Researcher: A lysine sits among aromatic residues on one strand of our target, a bacterial ligand-binding SRPBCC domain-containing protein. We have an 84-residue minibinder designed against that surface.

Target: MQPIVVTSKLNVRAETLWGEQSIATVNYELGPWLRMTAPPAWRHLKLRDFGGAGPYFKSWILLLGLFPVDRHAFGTLTLGGERRFVEASSSWVNRAWRHERAVRAVDGGCEVVDTVCMLPRLPLVGALLRPLYLFVFRHRHARLKRRHGALDD

Starting binder: QLASNMSEEEGAKLFERLFEKALDRLKNDDFDDDEEYDELIDLMMEFFFGVDPENDSLDFENDPFYANYEEDQAELEAEIEEDQ

Modeller: That is the target's Lys58. All structures and binding effects here are computed, with none measured in a laboratory.

Researcher: In the first round, how does predicted affinity respond to the binder substitutions Phe49Tyr, Asn55Glu and Leu76Phe?

Modeller: It rises, and this becomes the working design. In the binder's fourth helix, Phe76 occupies the same largely hydrophobic patch as the leucine: target Met1, Ala96, Trp97, Arg98, Cys117, Met118 and Leu119. A ring may fill it better. Tyr49 still rests on target Pro68, and position 55 has no steady contact either way. No single substitution can take the credit.

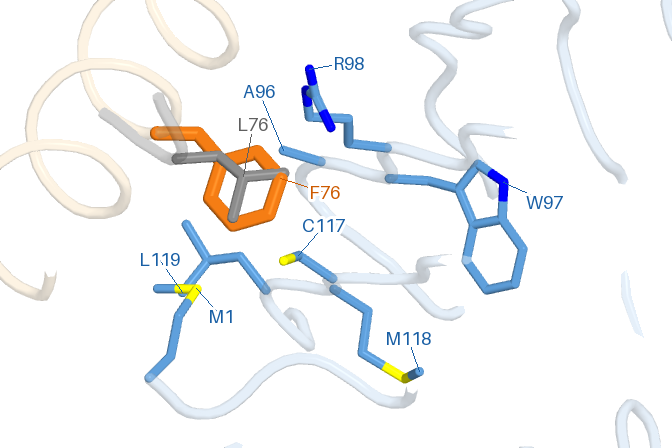
Leu76Phe near target Met1, Trp97, Cys117 and Leu119, with the old side chain gray, the new one orange and target residues blue. Only one of the repeated predictions is pictured each time, with dashes for its possible hydrogen bonds; a bond that most other predictions lack is treated as absent in the text.

Researcher: Briefly, Leu58Phe, Asp72Glu and Asp83Glu?

Modeller: They impair predicted binding. In the third helix, Phe58 leaves target Phe57 for Pro55, Lys58, Ala73 and Phe74, while neighbouring binder residues lose hydrogen bonds to target Lys58. The ring may crowd that stretch. Both glutamates keep the aspartates' contacts.

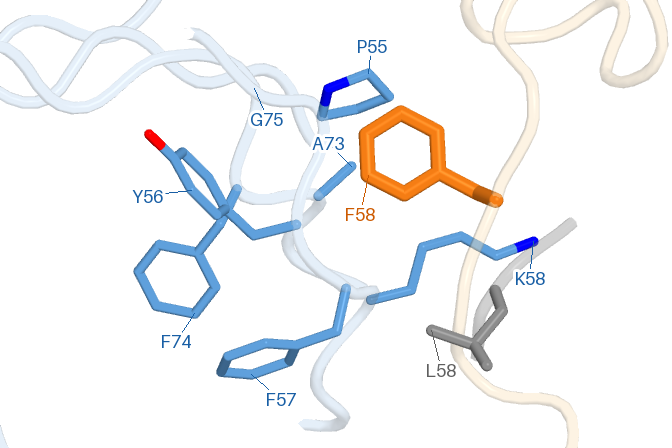
Leu58Phe with target Pro55, Phe57, Lys58, Ala73 and Phe74.

Researcher: Are Phe15Leu, Asp29Glu and Asp63Pro likely to make the binder stickier?

Modeller: No, it is predicted to be far less sticky. In the first helix, Leu15 loses the ring's contact with target Phe67. In the loops, Glu29 pairs with target Arg146 but lets go of Arg143, and uncharged Pro63 gives up the salt bridge to target Lys58. Any of these losses could matter.

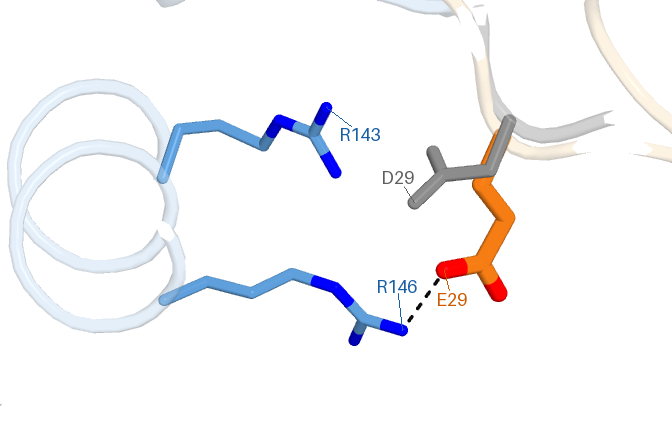
Asp29Glu beside target Arg143 and Arg146.

Researcher: With Glu54Met, Glu77Val and Glu79Tyr, would binding suffer?

Modeller: No, it is expected to hold steady, so the working design stays. Met54, in the third helix, settles against target Pro40, which the glutamate only grazes. Val77 loses a salt bridge to target Arg98, and Tyr79 hardly reaches the target. Gain and loss may cancel.

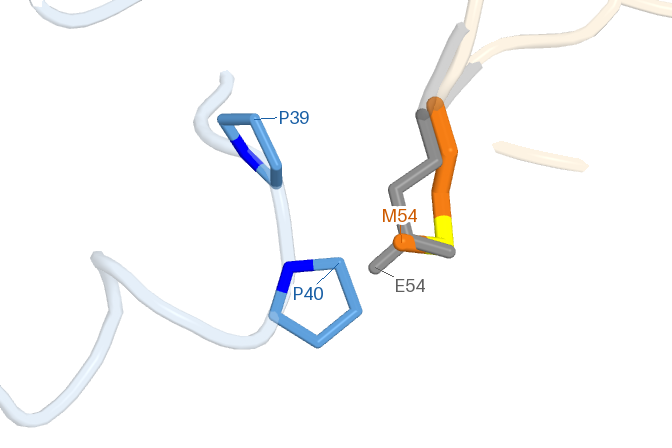
Glu54Met beside target Pro39 and Pro40.

Researcher: How do Glu54Arg, Ser57Ala and Tyr66Phe change binding?

Modeller: They leave predicted binding about as it is. Arg54 leans on target Pro40, while Ala57 loses the serine's hydrogen bonds to target Lys58. Loop residue 66 moves from target Pro55 and Gly75 toward Lys58, Ser90 and Ser91, keeping Ala73. The contacts rearrange without a net benefit.

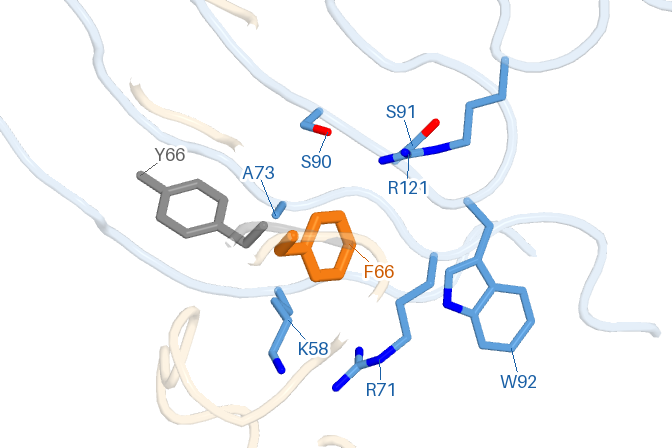
Tyr66Phe with target Lys58, Ala73, Ser90 and Ser91.

Researcher: Is the Ala22Ser, Glu54Met and Asp59Asn variant a stronger binder than the working design?

Modeller: No, it is computed to be roughly equivalent. Ser22, in the first helix, loses touch with target Leu66, and Met54 lies against target Pro39 and Pro40. Asn59 keeps its hydrogen bond to target Lys58, which uses the binder's backbone. Position 54 seems tolerant of quite different side chains.

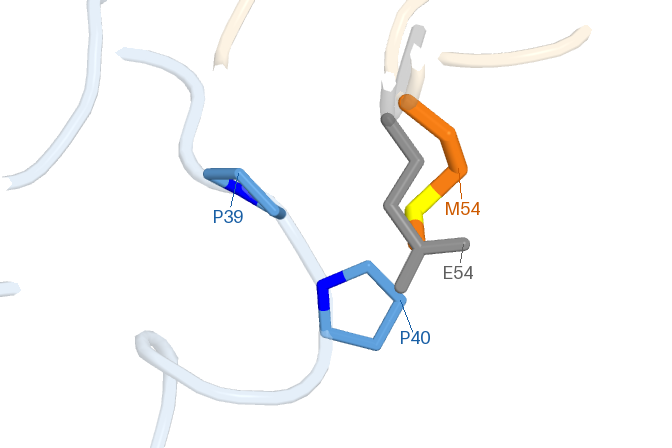
Glu54Met near target Pro39 and Pro40.

Researcher: Describe the effect of Leu26Val, Ser57Ala and Tyr69Phe.

Modeller: Predicted affinity rises, and all three enter the working design. In the fourth helix, Phe69 gives up the tyrosine's hydrogen bonds but lies across target Gly75, Thr76, Ala88 and Ser89. Such small residues plausibly offer a flat bed for a ring. Ala57 this time keeps the backbone pairing with target Lys58, and Val26 draws back from target Pro32. Elsewhere, binder Asp38 gains a salt bridge to target Arg43, while those to Arg95 disappear. The contacts don't settle what produces the gain.

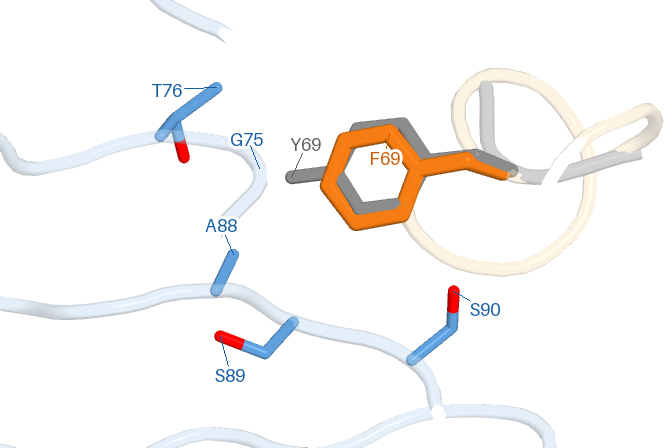
Tyr69Phe with target Gly75, Thr76, Ala88 and Ser89.

Researcher: What about Phe31His, Phe60Met and Phe65Leu?

Modeller: They impair modelled binding. All three replace loop phenylalanines. His31 loses the packing on target Tyr28, Gly31 and Pro32. Met60 keeps target Pro55 through Lys58 but misses Ala73. Leu65 stays on target Trp92 and loses Arg121. Broad nonpolar rings may suit these surfaces better, though the effects can't be separated.

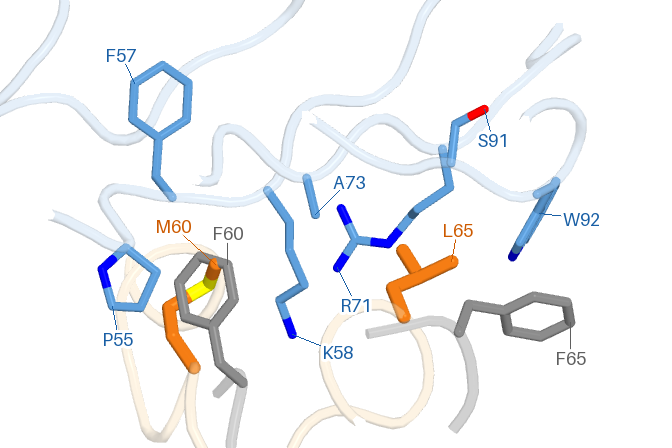
Phe60Met and Phe65Leu with target Pro55, Phe57, Lys58 and Trp92.

Researcher: Would Phe19Asp, Asp34Asn and Gln73Asp make it stickier?

Modeller: No, likely less sticky in the prediction. Asp19 puts a charge where a ring meets target Leu66, and neighbouring first-helix contacts with that leucine vanish too. Asn34 loses a marginal contact with target Arg35. Asp73 trades packing on target Ala88 for a salt bridge to Arg98, which apparently doesn't compensate.

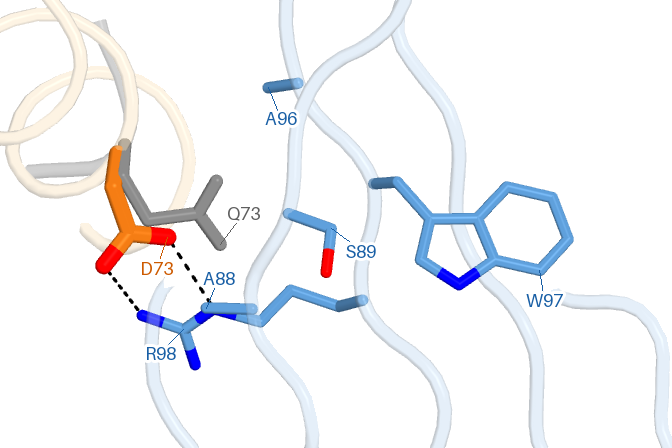
Gln73Asp with target Ala88 and Arg98.

Researcher: If we make Phe19Met, Phe31Gln and Phe69Ile, does binding suffer?

Modeller: Yes, predicted binding suffers badly. Met19 still meets target Leu66, but Gln31 only brushes target Tyr28. Ile69 leaves the ring's bed and touches just target Ser90. I infer that a branched side chain covers that flat surface poorly, although the loss at 31 may matter as much.

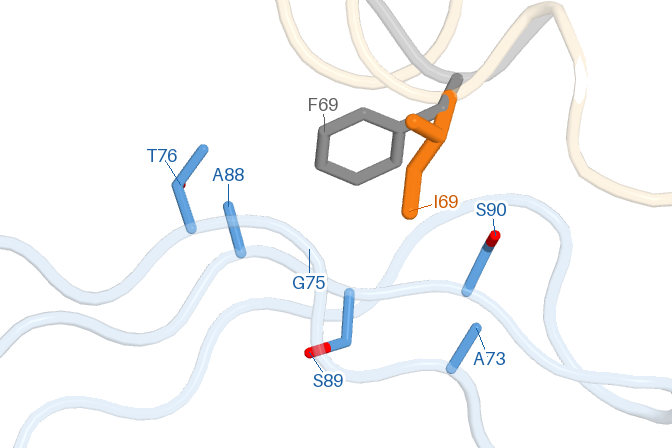
Phe69Ile with target Gly75, Thr76, Ala88, Ser89 and Ser90.

Researcher: What do Glu10Asp, Phe19Ile and Ala22Tyr do?

Modeller: They boost predicted binding and join the working design. All lie in the first helix. Where alanine touches target Leu66, Tyr22 reaches Pro32 and Leu64 and hydrogen-bonds to the Pro32 backbone. Ile19 largely withdraws from Leu66, which binder Phe15 and Met44 now contact. Position 10 stays off the interface. The added reach at 22 is a plausible source of the gain.

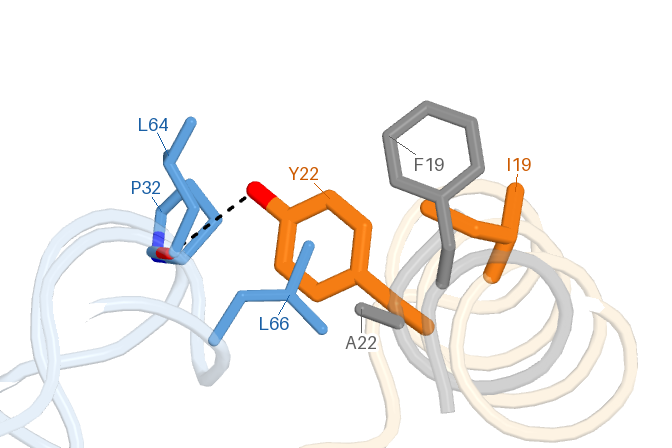
Ala22Tyr and Phe19Ile with target Pro32, Leu64 and Leu66.

Researcher: Does the Tyr22Ser, Phe65Leu and Glu77Gly variant bind more strongly than the working design?

Modeller: No, it is predicted to be weaker. Ser22 is too short to reach target Pro32 and Leu64, and Leu65 again loses target Arg121. Gly77 drops the salt bridge to target Arg98 and may also loosen the fourth helix.

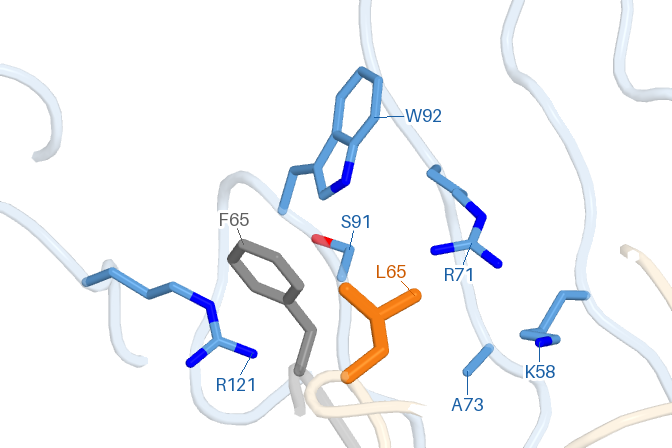
Phe65Leu with target Arg71, Ser91, Trp92 and Arg121.

Researcher: How does affinity respond to Tyr22Phe, Asp33Lys and Glu77Leu?

Modeller: Predicted affinity holds steady, so nothing is carried forward. Phe22 keeps target Pro32 and Leu64 without the hydrogen bond, suggesting that the ring matters more than the hydroxyl. Lys33 still touches target Ala24, though near the like charge of Lys46. Leu77 packs against target Arg98 in place of the salt bridge.

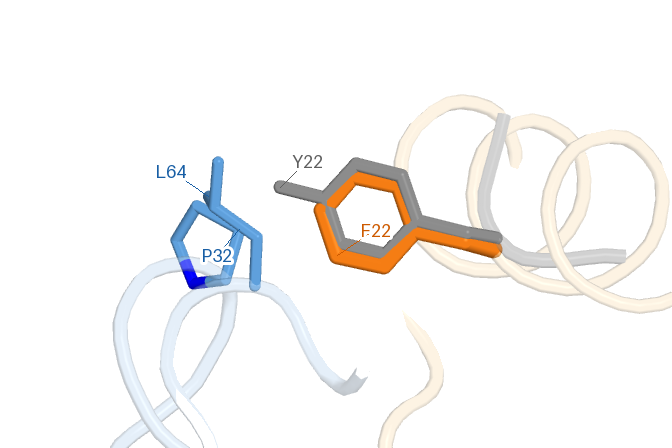
Tyr22Phe beside target Pro32 and Leu64.

Researcher: Briefly, Phe31Ile, Met45Phe and Ile80Val?

Modeller: They sharply impair predicted binding. Ile31 scarcely touches target Tyr28, and the shorter Val80, in the fourth helix, loses target Arg98 and Cys117. In the second helix, Phe45 adds target Leu62 and Pro68 to the methionine's Trp60, but that wider contact doesn't rescue the variant.

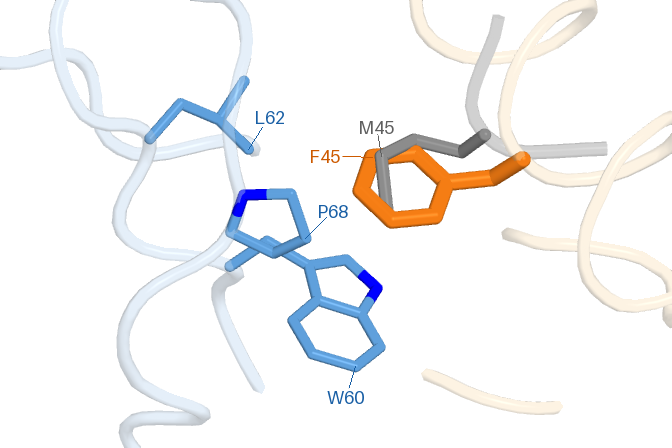
Met45Phe with target Trp60, Leu62 and Pro68.

Researcher: Are Met45Val, Phe60Met and Ile80Phe likely to add stickiness?

Modeller: No, the prediction is less sticky. Val45 keeps target Trp60 and adds Pro68, Met60 exchanges target Tyr56 for Ala73, and Phe80 keeps target Cys117 but loses Arg98. The first helix also loses contacts with target Leu66. These shifts point to no single cause.

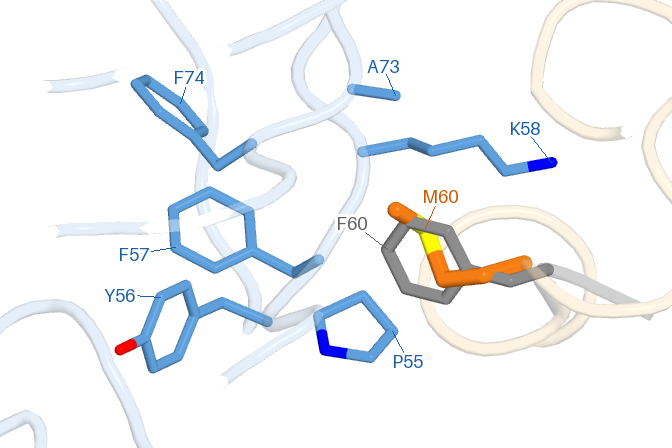
Phe60Met with target Pro55, Tyr56, Phe57, Lys58 and Ala73.

Researcher: Would binding suffer with Phe31Leu, Leu58Glu and Asp83Ser?

Modeller: Yes, it is expected to. Leu31 keeps the ring's partners and adds target Arg143, and Ser83 still hydrogen-bonds to the backbone of target Met1. The clearer loss is at 58, where glutamate abandons target Phe57 and nearby backbone bonds rearrange. A charge probably suits that aromatic neighbour poorly.

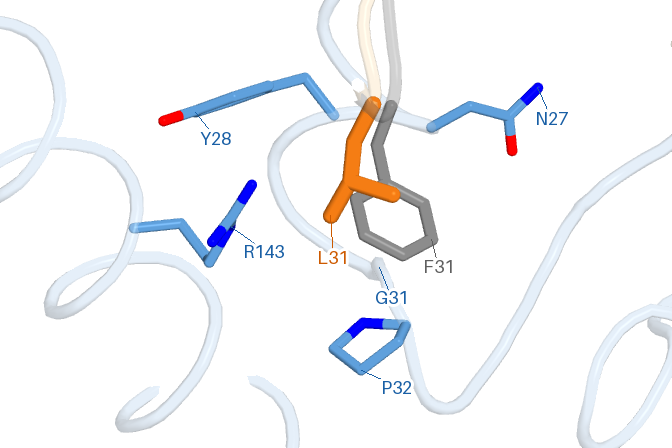
Phe31Leu with target Tyr28, Gly31, Pro32 and Arg143.

Researcher: How do Met45Arg, Phe65Gly and Ile80Leu affect binding?

Modeller: They erode predicted binding severely. Arg45 stays on target Trp60 but brings a positive charge near Arg71. Gly65 keeps the backbone hydrogen bonds to target Ser90 and Arg121, yet has no side chain to lay against Trp92. Leu80 trades target Arg98 for Met1. Repulsion and lost packing may both contribute.

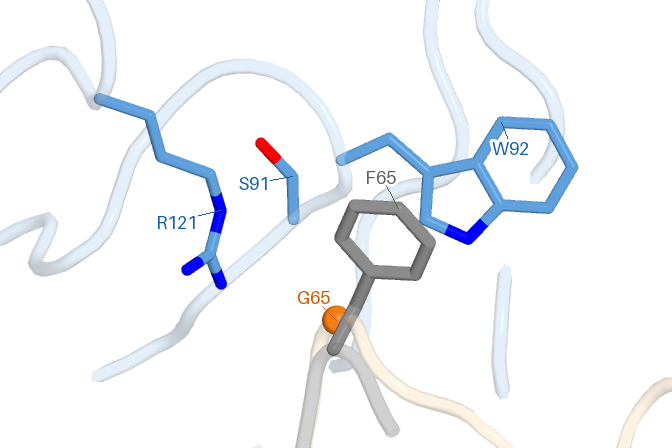
Phe65Gly with target Ser91, Trp92 and Arg121.

Researcher: Is the Asp29Phe, Phe60Gly and Glu75Val variant stronger than the working design?

Modeller: No, it is computed to be far weaker. Phe29 touches target Arg146 but cannot form the aspartate's salt bridges to it and Arg143. Gly60 loses all the packing on target Pro55 through Lys58, and may make its loop floppier. Position 75 is marginal before and after.

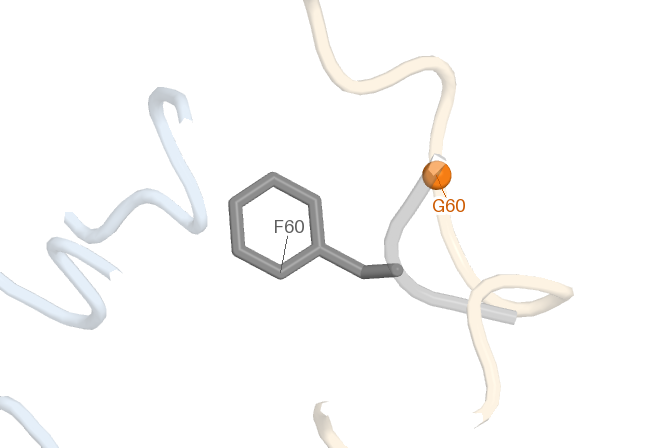
Phe60Gly, with the old binder laid onto the new pose and no target residue close enough to draw.

Researcher: Which design comes out best?

Modeller: The working design from round eleven, predicted to bind far better than the start, with a confidently modelled interface. It carries Glu10Asp, Phe19Ile, Ala22Tyr, Leu26Val, Phe49Tyr, Asn55Glu, Ser57Ala, Tyr69Phe and Leu76Phe.

Final binder: QLASNMSEEDGAKLFERLIEKYLDRVKNDDFDDDEEYDELIDLMMEFFYGVDPEEDALDFENDPFYANFEEDQAEFEAEIEEDQ

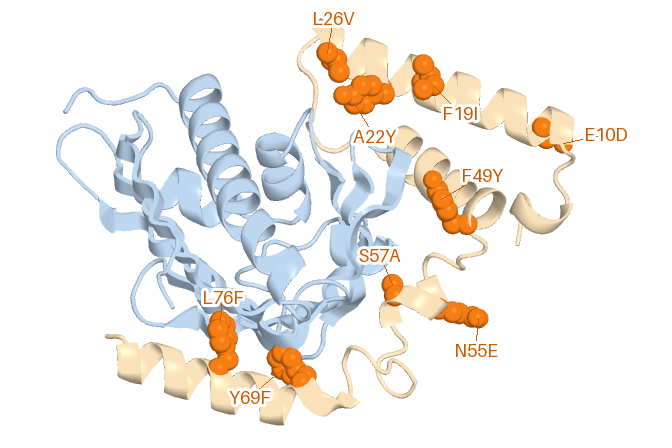
The whole final complex, with the target pale blue, the binder pale orange and side chains that differ from the start as orange spheres.

Researcher: So what does this target want from a binder?

Modeller: Since substitutions come in groups, each preference is an inference. The predictions favor aromatic rings spread along the interface: binder position 22 against target Pro32 and Leu64, 31 against Tyr28, 60 along Pro55 through Lys58, 65 against Trp92 and Arg121, 69 over Gly75 and Ala88, and 76 in the patch around Trp97. Hydroxyls at 22 and 69 look dispensable.

They also favor keeping binder Met45, Leu58 and Ile80, nonpolar cover for target Leu66, and aspartates at 29 and 63 facing the target's Arg143, Arg146 and Lys58. Binder positions 54 and 77 appear more forgiving. The predictions argue against shrinking those rings, placing a charge against target Leu66 or Phe57, and bringing a positive side chain near target Arg71.